Binding the helical face of a MerR family regulator

The surface this binder covers is a mostly helical patch near the N terminus of a MerR family DNA-binding transcriptional regulator. Arginines line one part of it, and tyrosines and alanines make up much of the rest. All structures and outcomes here are computed rather than measured, and they may be mistaken.

Target sequence: MRIGELAARTGVSVRALRYYEEQKLLGSVRSPSGQRLYSNSAVGRVELIQQLYAAGLSSRTILGILPCVVTGEVTPELLNRLTTERDRINSRIDDLTATRDRLDTIIVTSTKSVTAGKPCAPPAAAPPSTTPSTRKGPTAATRRSPMR

Starting minibinder, 73 residues: GITEAEFFEIADESFDAMAEEVGVAAVFEREYEAELSSALINWLMDEQGLSFQAAIGLVERFMEKKYREYKAQ

Structure prediction before any mutation:
């Protein structure tokens, strides 16, 4: 199939498919007329690549996970990389959960303070007020030119 | 986070550099367009920390804007 049909079948833009080719994640063959053609198996590959990006994986990590670009085999090294990425994601989930739980505590304590007319929640919910040093106006900052 | 306007300023510099080398019309040819787009997506993901979906969306809007400007000449 041509790139337009592959895009339509997967719901992925033509530009995203071209990016996958540039990253060596997706392959095509040339027809006798010189057109790029994709096999029916390309649909499943594009859907997998899309899922891995949605999970927050880098192109380099995805390339290492998709050995069918190189070998088509699952190696102990590949399994170790997958396990490492899963464990990293689990750690990020744990950190976000802890942050959410801290926010819940602040909300509960702040709600009690509003109802009781008290100024601030206990230290577990909010830090104590800083010294009377007020917010000063912005100091002159060196502007940096954007990187190209 | 980088804004769309900040990205477009940086991306314009990259576009103009390629256009100086190969000509504006050639930048929209498949190979050069893919090279430019991939470089911009990689920079947004690797240096600016964007998700792929955010990066590809920004680059698609940028390249569409440049194409409309080119066709309006």
């Amino acid at each position: 199939m041509r790139i337009g049909e592959l895009a339509a079948r997967t719901g992925v833009s033509v530009r995203a498919l071209r990016y996958y080719e540039e990253q060596k994640l997706l392959g095509s063959v040339r027809s006798p007329s010189g057109q790029r053609l994709y096999s029916n198996s390309a649909v499943g590959r594009v859907e997998l690549i899309q899922q891995l990006y949605a999970a927050g994986l880098s192109s380099r990590t995805i390339l290492g996970i998709l050995p069918c670009v190189v070998t088509g085999e699952v190696t102990p090294e590949l399994l170790n990389r997958l396990t490492t990425e899963r464990d990293r994601i689990n750690s990020r989930i744990d950190d976000l959960t802890a942050t959410r739980d801290r926010l819940d505590t602040i909300i509960v304590t702040s709600t009690k303070s509003v109802t009781a007319g008290k100024p601030c929640a206990p230290p577990a919910a909010a830090p104590p007020s800083t010294t009377p040093s007020t917010r000063k106006g912005p100091t002159a900052a060196t502007r940096r030119s954007p990187m190209r | 986070g980088i804004t769309e306007a900040e990205f477009f300023e940086i991306a314009d510099e990259s576009f103009d550099a390629m256009a100086e080398e190969v000509g504006v019309a050639a930048v929209f040819e498949r190979e050069y367009e893919a090279e430019l787009s991939s470089a911009l997506i990689n920079w947004l993901m690797d240096e600016q920390g964007l998700s792929f979906q955010a990066a590809i969306g920004l680059v698609e809007r940028f390249m569409e804007k440049k194409y409309r400007e080119y066709k309006a000449q």

The binder meets the target through helices 3 and 4, which lie across target Arg15, Ala16, Arg18 and Tyr19 and reach out to Arg36 and Tyr53. Each trial is made from the best design so far and compared with it.

Trial 1 is I41F, and predicted binding is impaired. Binder Ile41, on helix 3, rests against target Tyr19. The variant cannot be placed reliably on the target, so I can only infer that the larger ring fits poorly beside the tyrosine. Ile41 stays.

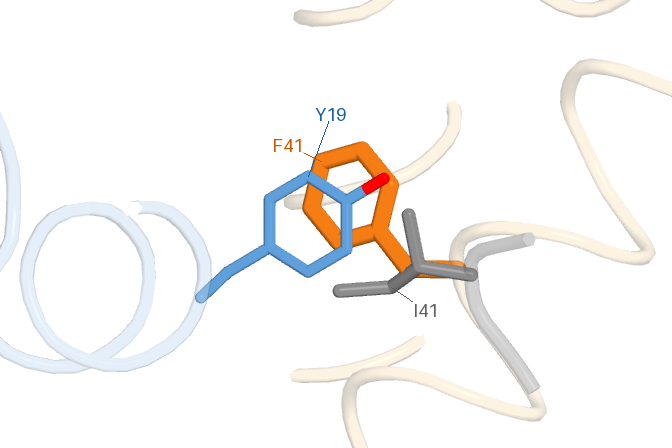
I41F beside target Tyr19, with the old side chain in gray, the new one in orange and the target in blue. Here and below, any dashes link polar atoms that lie close in one sampled model; the description keeps to bonds found in a majority of the models.

In trial 2, E13D and I56Q together loosen modelled binding and are dropped. Binder Glu13, on helix 1, has no lasting target contact, whereas Ile56, on helix 4, lies against target Arg15 and Ala16. No clear binding mode emerges. A polar amide may suit that nonpolar contact badly, though this trial alone cannot separate the substitutions.

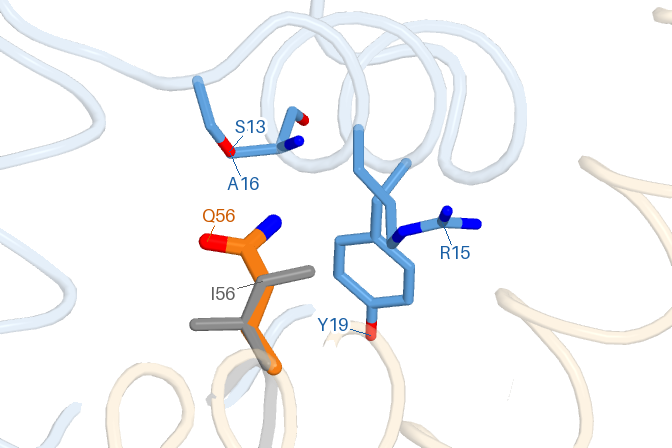
I56Q laid onto the earlier pose, with target Ser13, Arg15, Ala16 and Tyr19.

For E9P, trial 3, the prediction is essentially unaltered binding. Neither glutamate nor proline at this helix 1 position holds a contact with the target. Proline can disturb a helix, and the binder does shift, but at no evident cost. The starting design stands.

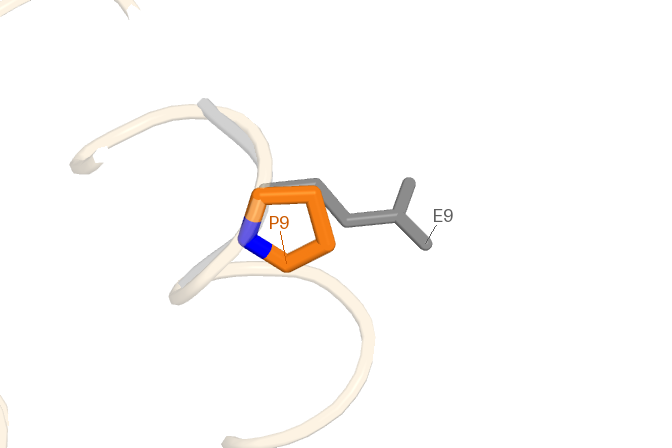
E9P with the old binder laid onto the new pose and no target residue near enough to draw.

Next to the best design so far, the I10L and I56K variant of trial 4 is predicted to bind worse. Binder Ile10, on helix 1, has no regular target partner, and the variant's placement is uncertain. I suspect Lys56, which would replace a hydrophobic contact with a positive charge beside target Arg15, but I10L could contribute. Neither is kept.

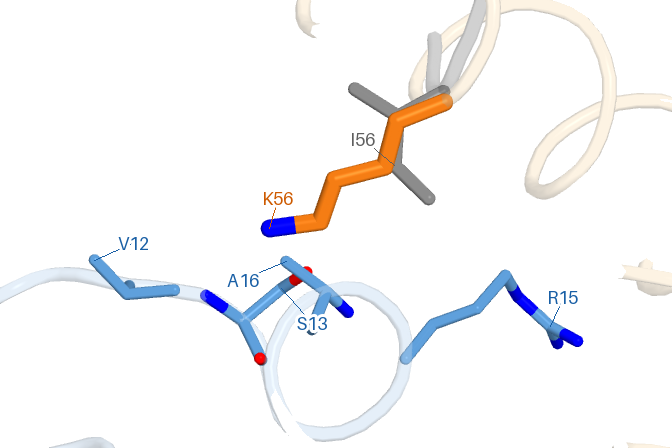
I56K laid onto the earlier pose, with target Val12, Ser13, Arg15 and Ala16.

Under E33R, in trial 5, computed binding is impaired. Binder Glu33, on helix 3, forms salt bridges with target Arg15 and Arg18. Reversing its charge presumably turns attraction into repulsion, although there is no dependable complex to inspect. Glu33 remains.

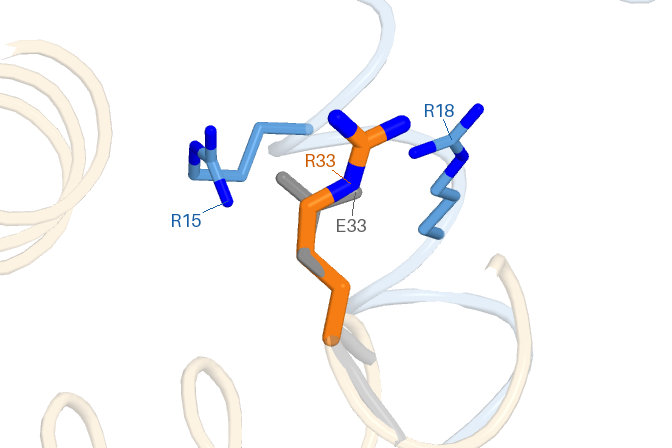
E33R laid onto the earlier pose, with target Arg15 and Arg18.

Introduced alone in trial 6, E13D roughly preserves predicted binding and is not adopted. The binder moves, but neither acid engages the target consistently. This points to I56Q as the likely cause of the loss in trial 2.

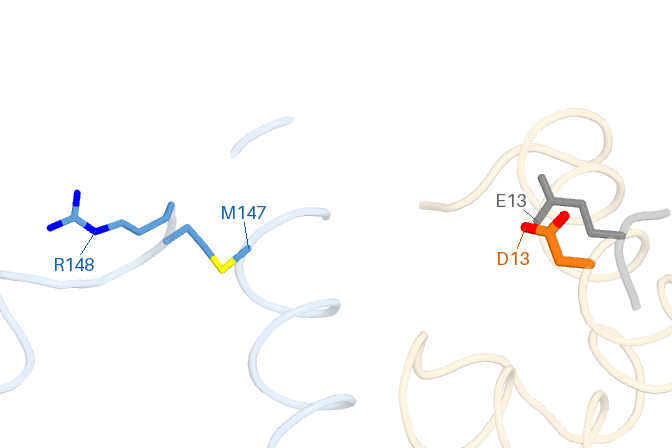
E13D with target Met147 and Arg148.

The modelled result for E13N, trial 7, is little change in binding. The pose shifts, and asparagine also finds no stable partner, so the charge at binder position 13 seems unimportant. Glu13 stays.

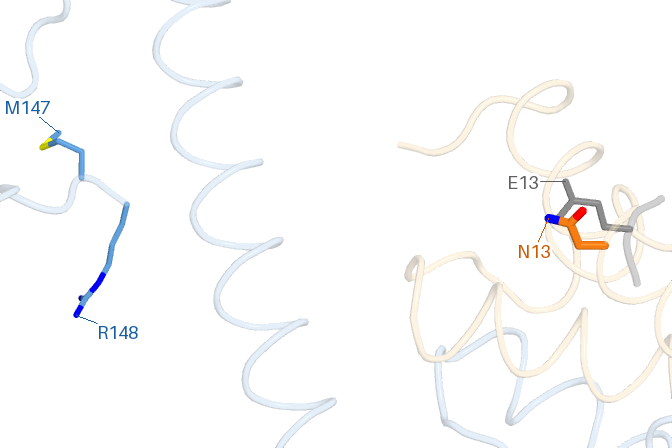
E13N with target Met147 and Arg148.

The I10F and Q53Y variant of trial 8 is expected to bind worse than the best design so far. Neither binder Ile10 nor Gln53, on helix 4, touches the target steadily, and the variant has no trustworthy placement, so the contacts do not explain the loss. Both substitutions are discarded.

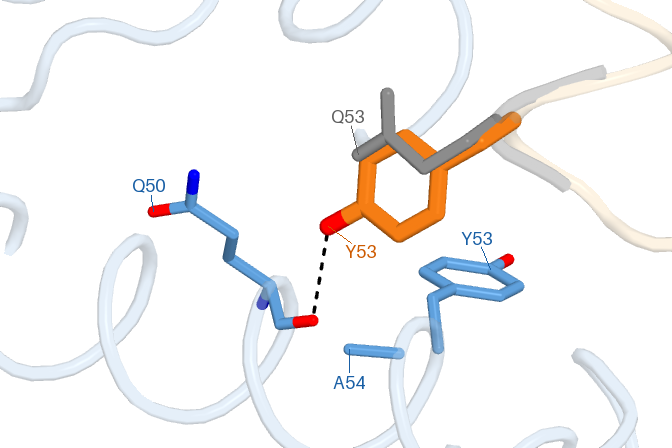
Q53Y with target Gln50, Tyr53 and Ala54.

With F52N, in trial 9, predicted binding suffers. Binder Phe52, on helix 4, nestles among target Ala16, Tyr19, Tyr20 and Tyr53. The new contacts are uncertain, but a small polar asparagine is unlikely to fill this largely aromatic pocket. Phe52 is retained.

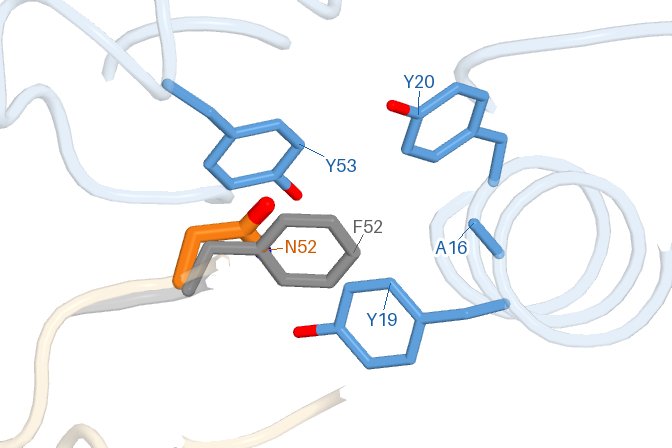
F52N laid onto the earlier pose, with target Ala16, Tyr19, Tyr20 and Tyr53.

Trial 10 introduces E60Y, which loosens computed binding and is set aside. Binder Glu60, on helix 4, hydrogen bonds to target Ser13 and lies along Arg15. The variant finds no convincing position. Tyrosine adds bulk and removes a negative charge near the arginine, and either could matter.

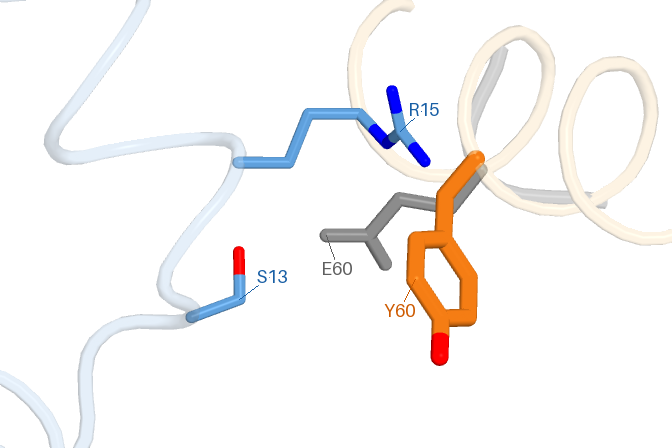
E60Y laid onto the earlier pose, with target Ser13 and Arg15.

For I10V, trial 11, the prediction is about the same binding. Where binder Ile10 has no steady partner, Val10 touches target Gly137 in a shifted pose. That contact with the target's tail brings no apparent benefit, and the starting design still stands.

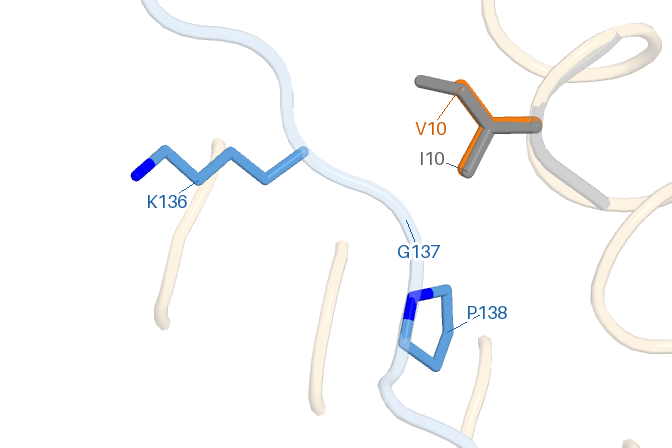
I10V with the old binder laid onto the new pose, near target Lys136, Gly137 and Pro138.

Against the best design so far, the R30E variant of trial 12 is predicted to bind better. Binder Arg30, on helix 3, makes a salt bridge with target Glu21 but sits close to the positive charges of target Arg18 and Arg36. In the adjusted pose, Glu30 still leans on Arg36 and now forms salt bridges with it and with the target's own Arg30. Trading repulsion for attraction apparently outweighs losing the Glu21 pairing. R30E is carried forward.

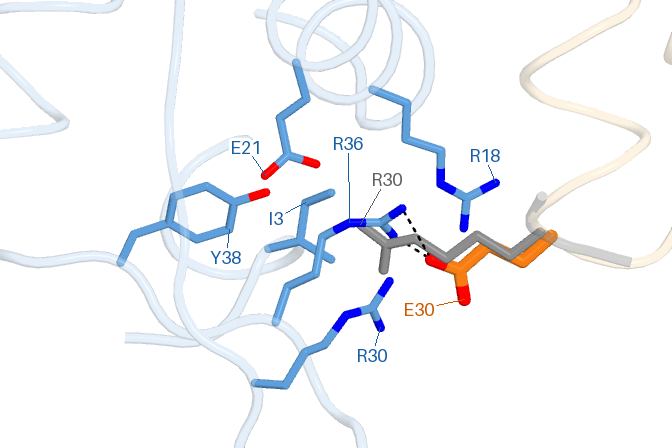
R30E with target Arg18, Glu21, Arg30 and Arg36 among the residues drawn.

Under E33H, in trial 13, modelled binding is severely impaired. Histidine is mostly uncharged at neutral pH and would not replace the salt bridges from binder Glu33 to target Arg15 and Arg18. The complex is poorly defined, but taken with E33R the result suggests that the negative charge itself matters. Glu33 is kept.

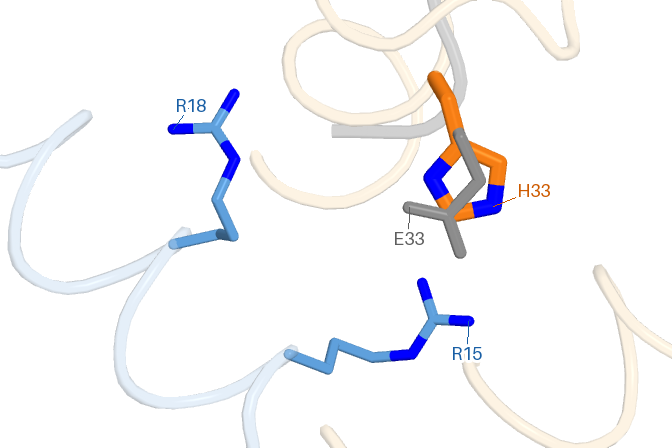
E33H with target Arg15 and Arg18.

Built into the best design so far, N42M and E60V greatly loosen predicted binding in trial 14. Binder Asn42, on helix 3, touches target Tyr19 and hydrogen bonds to it, while Glu60 bonds to target Ser13. The nonpolar replacements would be expected to forfeit both bonds. No reliable pose results, and I cannot divide the loss between them. Both are dropped.

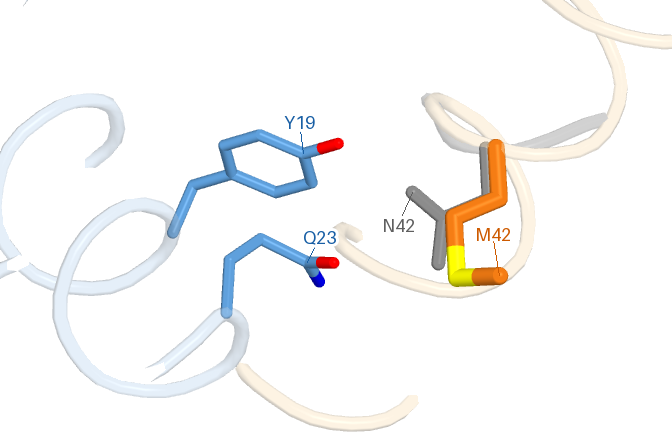
N42M laid onto the earlier pose, with target Tyr19 and Gln23.

The computed result for S38F, trial 15, is improved binding. Binder Ser38, on helix 3, touches target Tyr19 and Glu22; phenylalanine keeps both and also reaches Arg18. The ring probably helps by covering more of the tyrosine and the nonpolar stems of its charged neighbours. As the binder resettles, its Glu30 gains a backbone hydrogen bond with Arg18 and its Glu60 a salt bridge with target Arg15, while its Met63 loses touch with Arg15. S38F joins R30E.

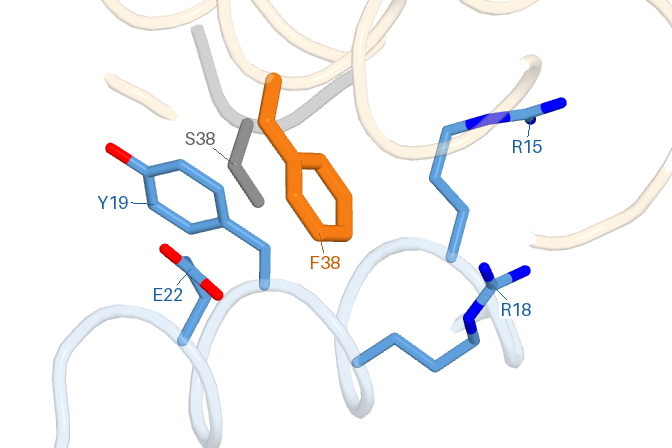
S38F with target Arg15, Arg18, Tyr19 and Glu22.

Next to the best design so far, the A34D and E60D variant of trial 16 is predicted to bind far better. Binder Ala34, on helix 3, only grazes target Arg18, whereas Asp34 lies against it and forms a salt bridge. The shorter Asp60 keeps the hydrogen bond to target Ser13 and the salt bridge to Arg15, though it no longer lies along that arginine. With the shift in pose, binder Ser37 and Met63 close onto Arg15, and the backbone bond between Glu30 and Arg18 goes. The new salt bridge is a tempting explanation, but neither substitution is tested alone. Both are carried forward.

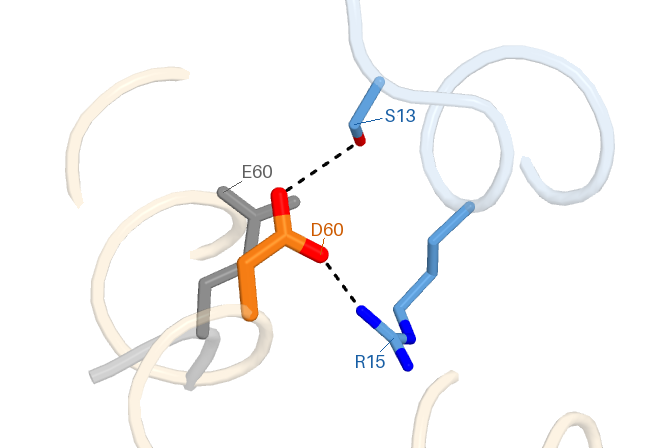
E60D with target Ser13 and Arg15.

With E30K, in trial 17, expected binding is impaired. Binder Glu30 rests on target Arg18 and pairs with Arg36. Lysine still touches Arg18 in an altered pose, but puts a like charge beside it and loses the salt bridge. This fits the charge preference inferred from R30E, and Glu30 stays.

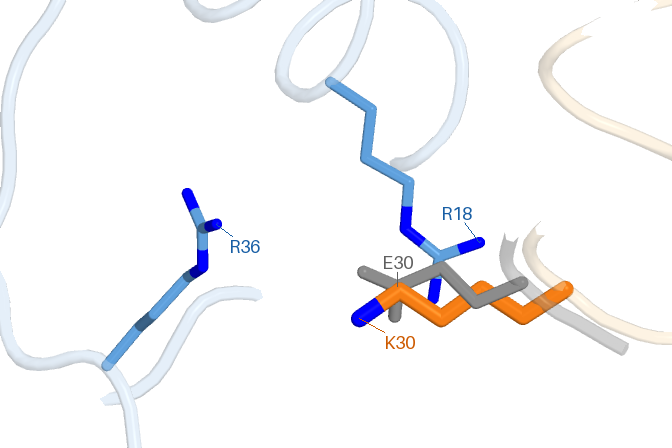
E30K with target Arg18 and Arg36.

In trial 18, Q53P and I56V together roughly preserve modelled binding. Binder Gln53 by now touches target Ala54, and proline meets target Tyr53 instead. Val56 keeps the isoleucine's contacts with target Arg15 and Ala16, and the pose moves so that binder Ile41 reaches Arg15. A smaller hydrophobic residue seems acceptable at position 56, at least in this pairing, but neither substitution is adopted.

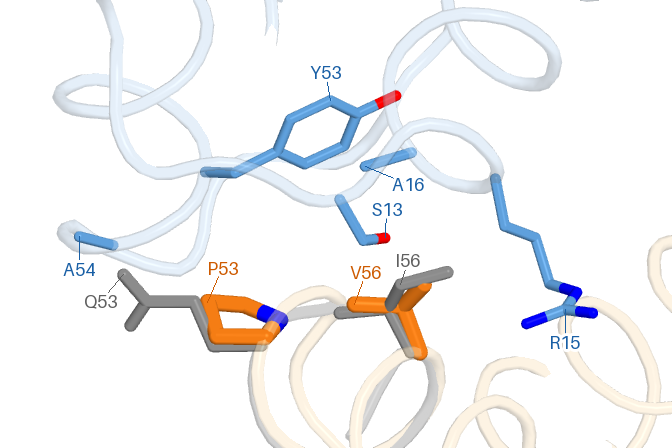
I56V and Q53P with the old binder laid onto the new pose, beside target Ser13, Arg15, Ala16, Tyr53 and Ala54.

The best design overall is that of trial 16, carrying R30E, A34D, S38F and E60D. It is predicted to bind far better than the start, with a confidently modelled interface.

Final sequence: GITEAEFFEIADESFDAMAEEVGVAAVFEEEYEDELSFALINWLMDEQGLSFQAAIGLVDRFMEKKYREYKAQ

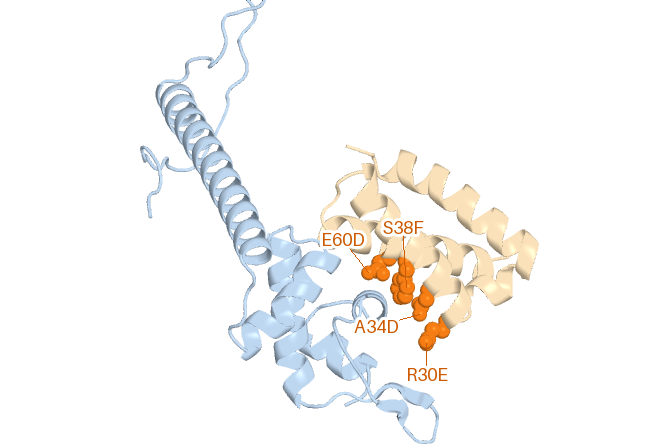
The whole final complex, with the target pale blue, the binder pale orange and the side chains that differ from the start as orange spheres.

For this target, the predictions favor a binder that meets the arginines with acids. Binder Glu30 pairs with target Arg36, Asp34 with Arg18, and Glu33 and Asp60 with Arg15, with Asp60 also bonding to target Ser13. The evidence is most direct at positions 30 and 33, since the two aspartates arrive together. On the tyrosine side, they favor aromatic rings at binder position 52, among target Ala16, Tyr19, Tyr20 and Tyr53, and at position 38, across target Arg18, Tyr19 and Glu22. Branched hydrophobic residues suit binder positions 41 and 56, while Ser37 and Asn42 supply hydrogen bonds to target Arg15 and Tyr19 whose individual worth is untested.

The predictions argue against a positive charge at binder position 30, loss of the acid at 33, a bulky ring at 41 or 60, a small polar residue at 52 and, less certainly, a polar or charged one at 56. The single substitutions tried on helix 1 make little difference, so the positions that deserve attention are on helices 3 and 4.